The target was shikimate kinase from Actinomycetes.

Target sequence: MTGPQSEPSRHGRPSDPVQPVQPVQPEGGDRLIVIIGPPGAGKSTVGRRLALALDVPFIDTDASIEATTGMKIPEIFIDHGEAYFRERERAAVITALSRESGVVSLGGGAVLDPETRRDLAAHTVVLLMASLAAAAPRVGLTGSRPLLLGSPRREWLRLMRERAPIYRGCATITVDTDDVEPDGVTRRVLDGLADLSRRGDRKDED

Starting minibinder sequence: MRELIRIIAEALRALRESDSNSVFVRFPDGTARARYDPDYRVLTFTGETADRRLTVFIKLDADGRIERMRIELEPSDR

This is the structural model for those sequences.
């Protein structure tokens, strides 16, 4: 007769290093990977490649907003105003973060919503960062021109003064995109995710 | 109309000199708001007097030129 034992301590963790090297997998619990960053950082391109490498869906909240409204985002601003757009943006973020797995790219301003920032605390957040010099060609900051808004360099500095602390506050991993092709950026993100998984295993022990 | 245009022009000037992408300016005869969204390159002005509101929406292209504009003039709520 085997006496019942009510202690839930039978589960020793098998450390079995005989497994072959596996493709990169999302770490522990099949969570979402959220990508944030300024315009011109390559969030959608890198996000798509990361999703392919991890064999999970890719979700772009800007694309989701356009699909659900049937409108391009600038037309939403023009026809319905910014407040309406921000409501649609918040709804798209909520929906994207309800998924069991995937890579989610957020629009550059989505993190300005404090509720979105609170939700992000439960997820792995990858910040893709770019300097002004690297971003300028990608965001159309050409040389001297008579601009409605003045200097493009000043516009970038204004953007980053407001957003850089917020991005950093949300980020679990930060990846610099300067002078790095999208595949290289994707590799750096995968390396960062692997490092994060190793730190999590060590932390669980002590 | 001239008042609304003048008020909006002052809001643009204030936005260009500001550390923020949004400004609100109050005058004895009205108010103006100017806002720029750098993710989508959309610029919005709203000027309002006692009797009229002028709203201007501008989409800028990558070079900072006007790609599309919409202007609405309507009575103010009293």

All structures and binding effects described here were predicted by computation, not measured.

## Step 1: R16V

The swap R16V, in the binder's first helix, was computed to be unfavorable, and the starting design remained the template. Arg16 had rested against target Leu148 and Leu149, with a backbone hydrogen bond to target Arg154. The valine variant could not be placed reliably, so it was only an inference that the short, branched side chain covered those leucines less well.

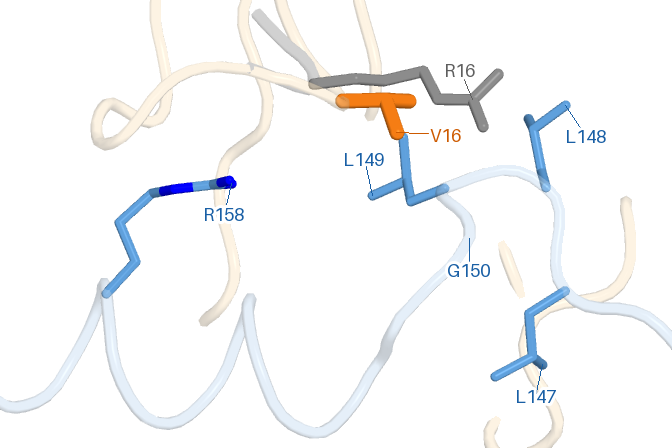
R16V is shown near target Leu148, Leu149 and Arg158, with the old side chain gray, the new one orange and target residues blue. Each close-up shows one of several predicted models, with close polar atoms joined by dashes; the discussion ignores those that don't recur across predictions.

## Step 2: D19E

Computed binding held roughly level with the loop swap D19E, which was not retained. Aspartate and glutamate each formed a salt bridge with target Arg161, suggesting that this charge pair tolerated either side-chain length.

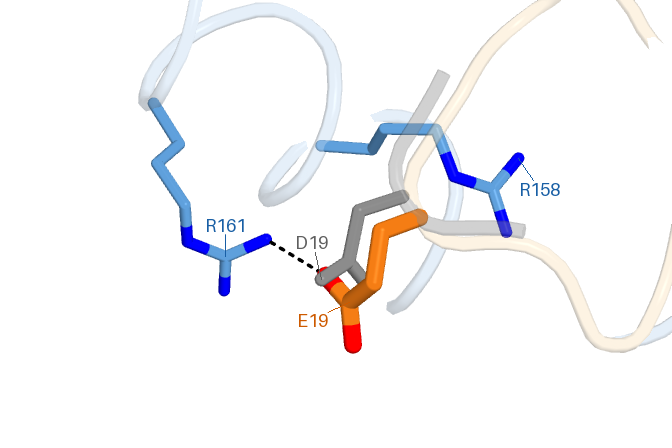
D19E is shown with target Arg158 and Arg161.

## Step 3: D37V

D37V, in the second strand, was predicted to be helpful and entered the template. Binder Asp37 had touched target Phe77 and formed a salt bridge with target Arg86, but also lay near the like charge of target Glu82. Valine kept only the Phe77 contact. Relief of repulsion and a nonpolar partner for the ring probably outweighed the lost salt bridge. Elsewhere, binder Leu60 reached target Leu148, while binder Arg35 stopped packing against Glu82.

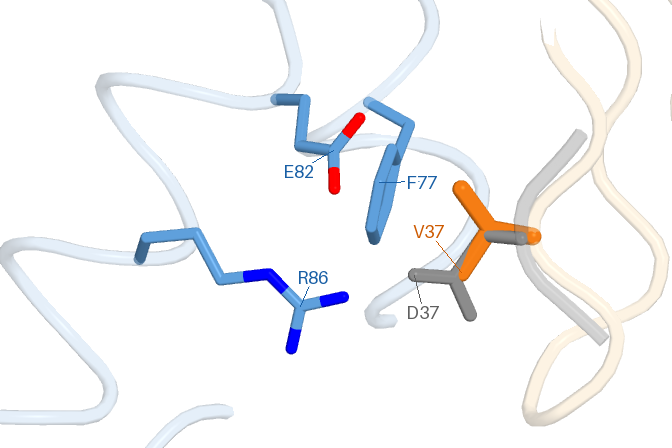
D37V is shown among target Phe77, Glu82 and Arg86.

## Step 4: A62Q

The loop swap A62Q was computed to be neutral and was not carried forward. Both side chains only grazed target Gly140, apparently leaving the added amide little to engage. The losses of binder Leu60's contact with target Leu148 and binder Arg70's hydrogen bond to the target Ile78 backbone had no evident cost.

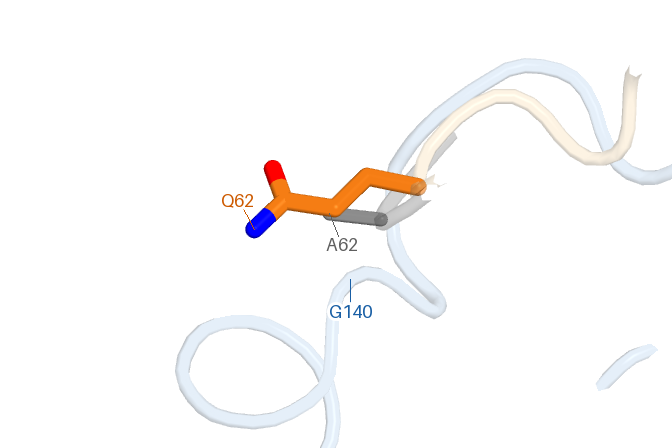
A62Q is shown beside target Gly140.

## Step 5: V42G

With V42G in the third strand, computed binding went down sharply, and the template kept its valine. Val42 had sat against target Pro74 and Phe77. Glycine has no side chain to cover such a nonpolar surface and also tends to destabilize strands. Either effect could have contributed, but the variant yielded no dependable model of the complex.

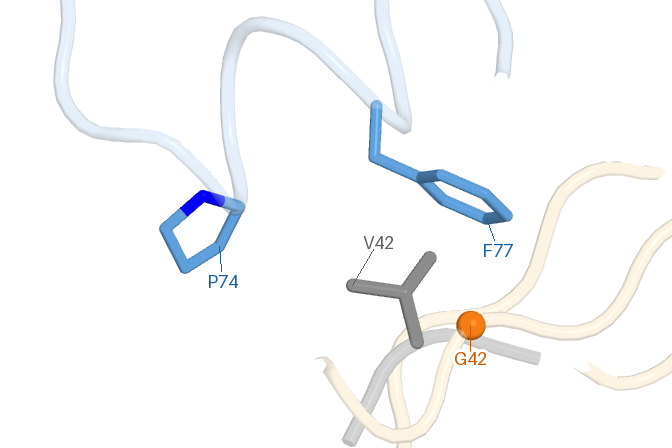
V42G is shown with target Pro74 and Phe77.

## Step 6: D39L

D39L, in the loop after the second strand, was predicted to be very harmful and was discarded. Binder Asp39 had lain against target Gly108 and formed a salt bridge with target Arg163. Leucine has a similar branched shape but no charge, so loss of that pairing was a plausible cause, although the variant's placement on the target was uncertain.

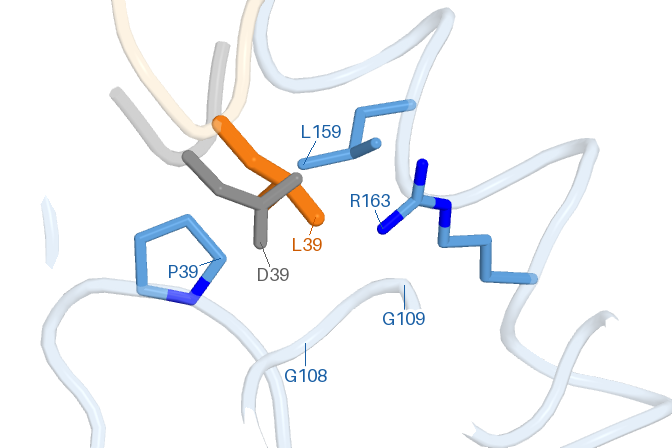
D39L is shown near target Pro39, Gly108, Gly109 and Arg163.

## Step 7: R16W

R16W, in the first helix, was computed to be unfavorable, so arginine stayed. In the template, Arg16 contacted target Leu148 and Leu149 and hydrogen-bonded to the backbone of target Leu147. Tryptophan gave these up to lie against target Gly150, though the backbone hydrogen bond to target Arg154 survived. Binder Leu60 also lost contact with Leu148. Together with R16V, this suggested that a long, flexible side chain suited the site better than hydrophobicity alone.

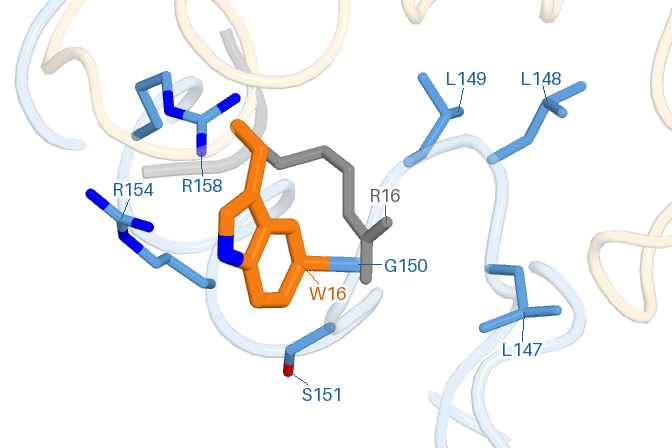
R16W is shown with target Leu147, Leu148, Leu149, Gly150 and Arg154.

## Step 8: K59M

The fourth-strand swap K59M was predicted to be harmless but offered no gain, leaving the template unchanged. Methionine rested on target Pro74 as lysine had, implying that the contact relied on the nonpolar stem more than the charge. Binder Arg35 regained its packing against target Glu82, while binder Leu60 parted from target Leu148.

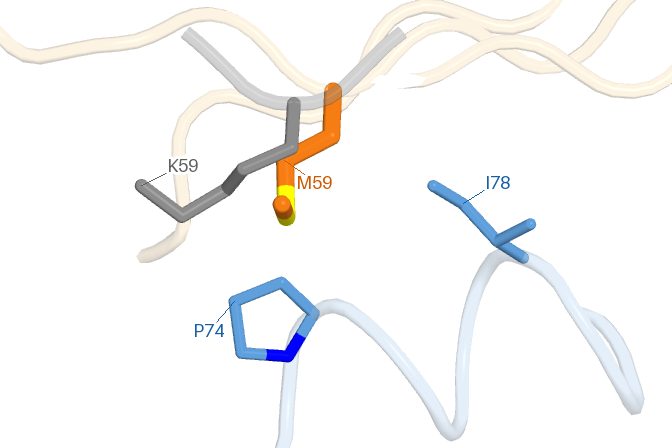
K59M is shown beside target Pro74 and Ile78.

## Step 9: N21L

Computed binding went up with the loop swap N21L, and this variant became the template. Asn21 had touched and hydrogen-bonded to target Arg158. Leucine gave up the hydrogen bond but spread across target Arg158, Leu159 and Glu162, probably benefiting from a nonpolar surface that included the stems of the charged residues.

Binder Leu15 and Arg16 also gained backbone hydrogen bonds to Arg158, and binder Asp39 met target Pro39, which may have contributed. The salt bridge from binder Arg68 to target Glu75 was lost.

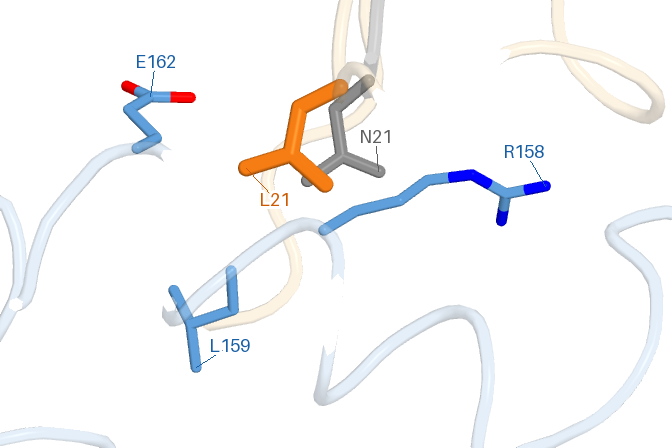
N21L is shown among target Arg158, Leu159 and Glu162.

## Step 10: V37D

V37D, which restored the starting residue in the second strand, was computed to be strongly unfavorable, and valine was retained. Aspartate again touched target Phe77 and paired with target Arg86 while sitting close to target Glu82. Binder Asp39 exchanged its target Pro39 contact for a hydrogen bond to the target Gly109 backbone, and binder Arg70 went from packing against target Asp79 to forming a salt bridge with it. These polar gains evidently did not compensate, supporting the inference that an acid was poorly suited beside Phe77 and Glu82.

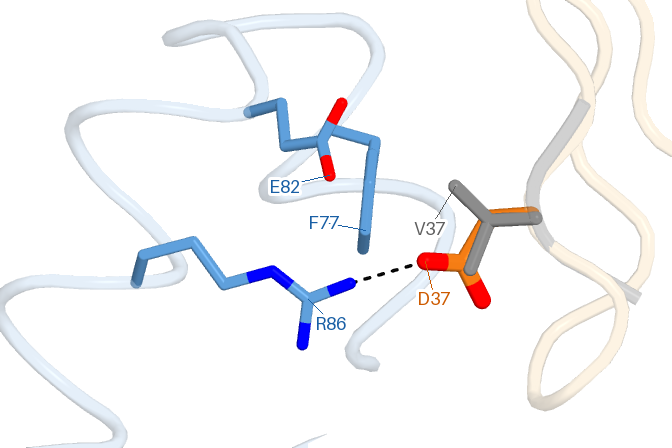
V37D is shown with target Phe77, Glu82 and Arg86.

## Step 11: R35K

R35K, also in the second strand, was predicted to be harmful and was dropped. Arg35 had formed salt bridges with target Glu82 and Glu162, despite the nearby positive charge of target Arg86. Lysine avoided that repulsion but paired only with Glu82, suggesting that arginine's longer reach and broad charged tip were needed to span the acids. Binder Arg41 also lost its hydrogen bond to the target Val139 backbone.

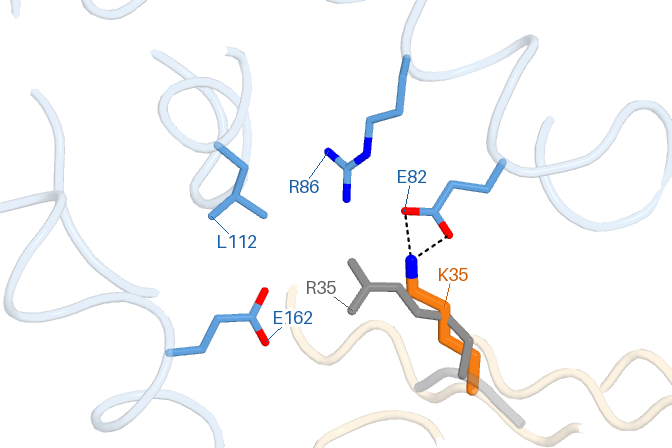
R35K is shown near target Glu82, Arg86 and Glu162.

## Step 12: F57R

The fourth-strand swap F57R was computed to be favorable and joined the template. Arginine preserved phenylalanine's contacts with target Ile78 and Gly81 and added a hydrogen bond to the Ile78 backbone. A side chain able both to pack and to donate to a carbonyl probably suited this surface better. Meanwhile, binder Arg70 traded its hydrogen bonds to the backbone of target Ile78 and Asp79, and its packing against Asp79, for a salt bridge with that aspartate.

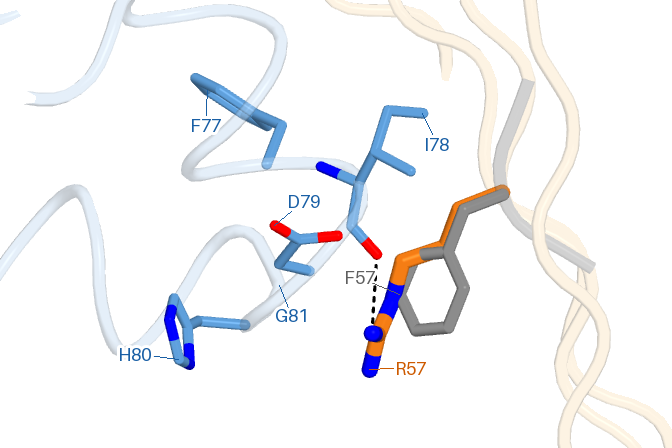
F57R is shown with target Ile78, Asp79 and Gly81.

## Step 13: R70K

Computed binding barely moved with R70K in the fifth strand, and the template kept arginine. Lysine maintained the contact with target Ile78 but not the salt bridge to target Asp79, which therefore appeared to contribute little.

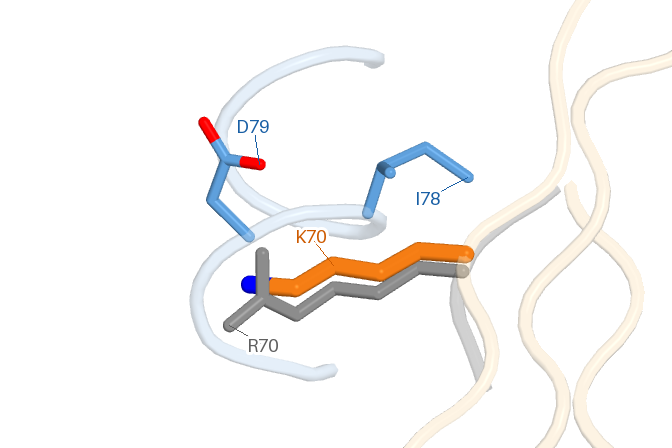
R70K is shown beside target Ile78 and Asp79.

## Step 14: D39K

The loop swap D39K sent computed binding steeply down and was not adopted. Binder Asp39 had contacted target Pro39 and Gly108 and paired with target Arg163, whereas lysine paired with target Asp62 instead. Neighboring binder Tyr40 lost its packing against target Asp62 and Phe85 and met target Pro74, which binder Val42 no longer touched. As with D39L, removing the acid facing Arg163 was a likely cause, here perhaps compounded by the disturbed packing.

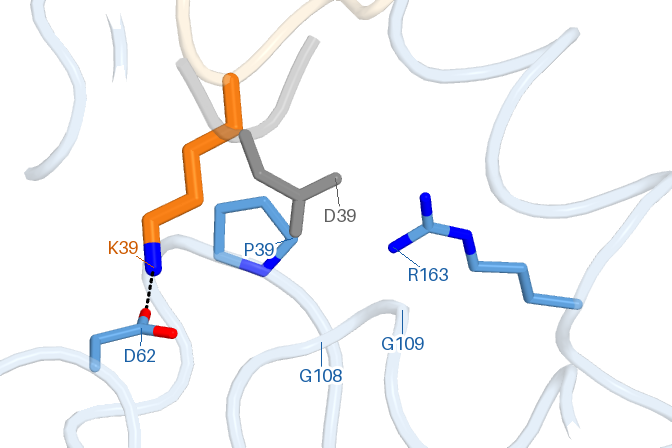
D39K is shown among target Pro39, Asp62, Gly108 and Arg163.

## Step 15: T31I

T31I, in the second strand, was predicted to be neither helpful nor harmful and was left out. Neither residue made lasting contact with the target, consistent with a position outside the interface.

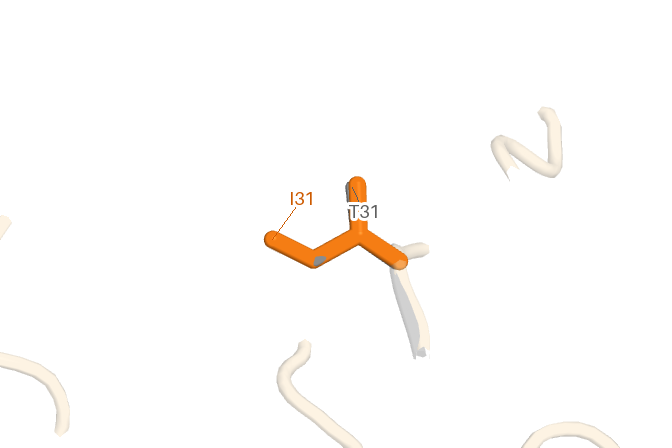
T31I is shown with no target residue near enough to be drawn.

## Step 16: L15F

L15F, in the first helix, left computed binding about the same, and the template kept leucine. The backbone hydrogen bond to target Arg158 persisted, and the larger ring added packing against target Leu149 and Arg158. The contacts did not explain why this brought no benefit.

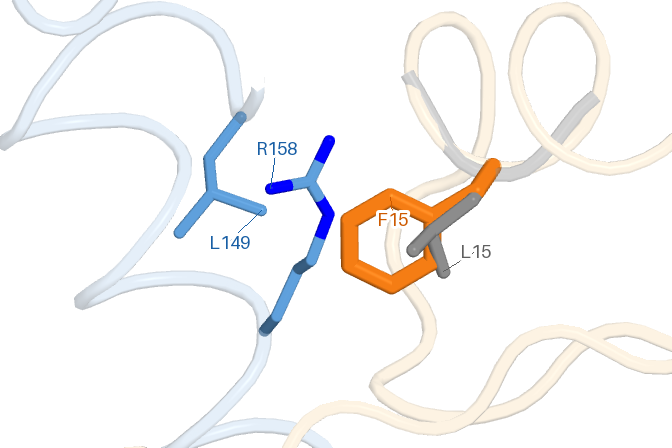
L15F is shown with target Leu149 and Arg158.

## Final design

The best design combined N21L, D37V and F57R. Its predicted binding was far better than that of the starting design, and its interface was modelled with confidence.

Final sequence: MRELIRIIAEALRALRESDSLSVFVRFPDGTARARYVPDYRVLTFTGETADRRLTVRIKLDADGRIERMRIELEPSDR

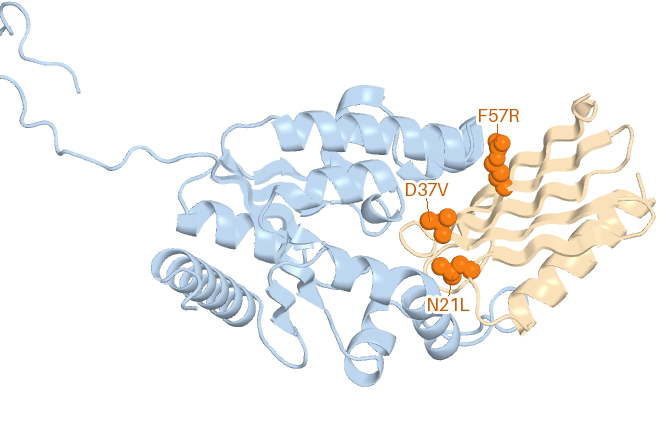
The whole final complex is shown with the target pale blue, the binder pale orange and the side chains changed by N21L, D37V and F57R as orange spheres.

## What the predictions favored

The predictions favored nonpolar side chains at binder positions 37 and 42, against target Phe77, and at position 21, against target Arg158, Leu159 and Glu162. They favored an acid at binder position 39, facing target Arg163. Arginine was preferred at binder position 16, along target Leu148 and Leu149; at 35, between target Glu82 and Glu162; and at 57, by the target Ile78 backbone. Binder Tyr40 also lay against target Asp62, Ile73, Phe77 and Phe85, and binder Leu12, Leu43 and Leu60 covered the target's Leu148–Leu149 patch, although these positions were never varied.

The swaps tried at binder positions 15, 19, 31, 59, 62 and 70 made little predicted difference. The changes most strongly disfavored were an acid at 37, leucine or lysine in place of the acid at 39, and glycine at 42, followed by valine or tryptophan at 16 and lysine at 35.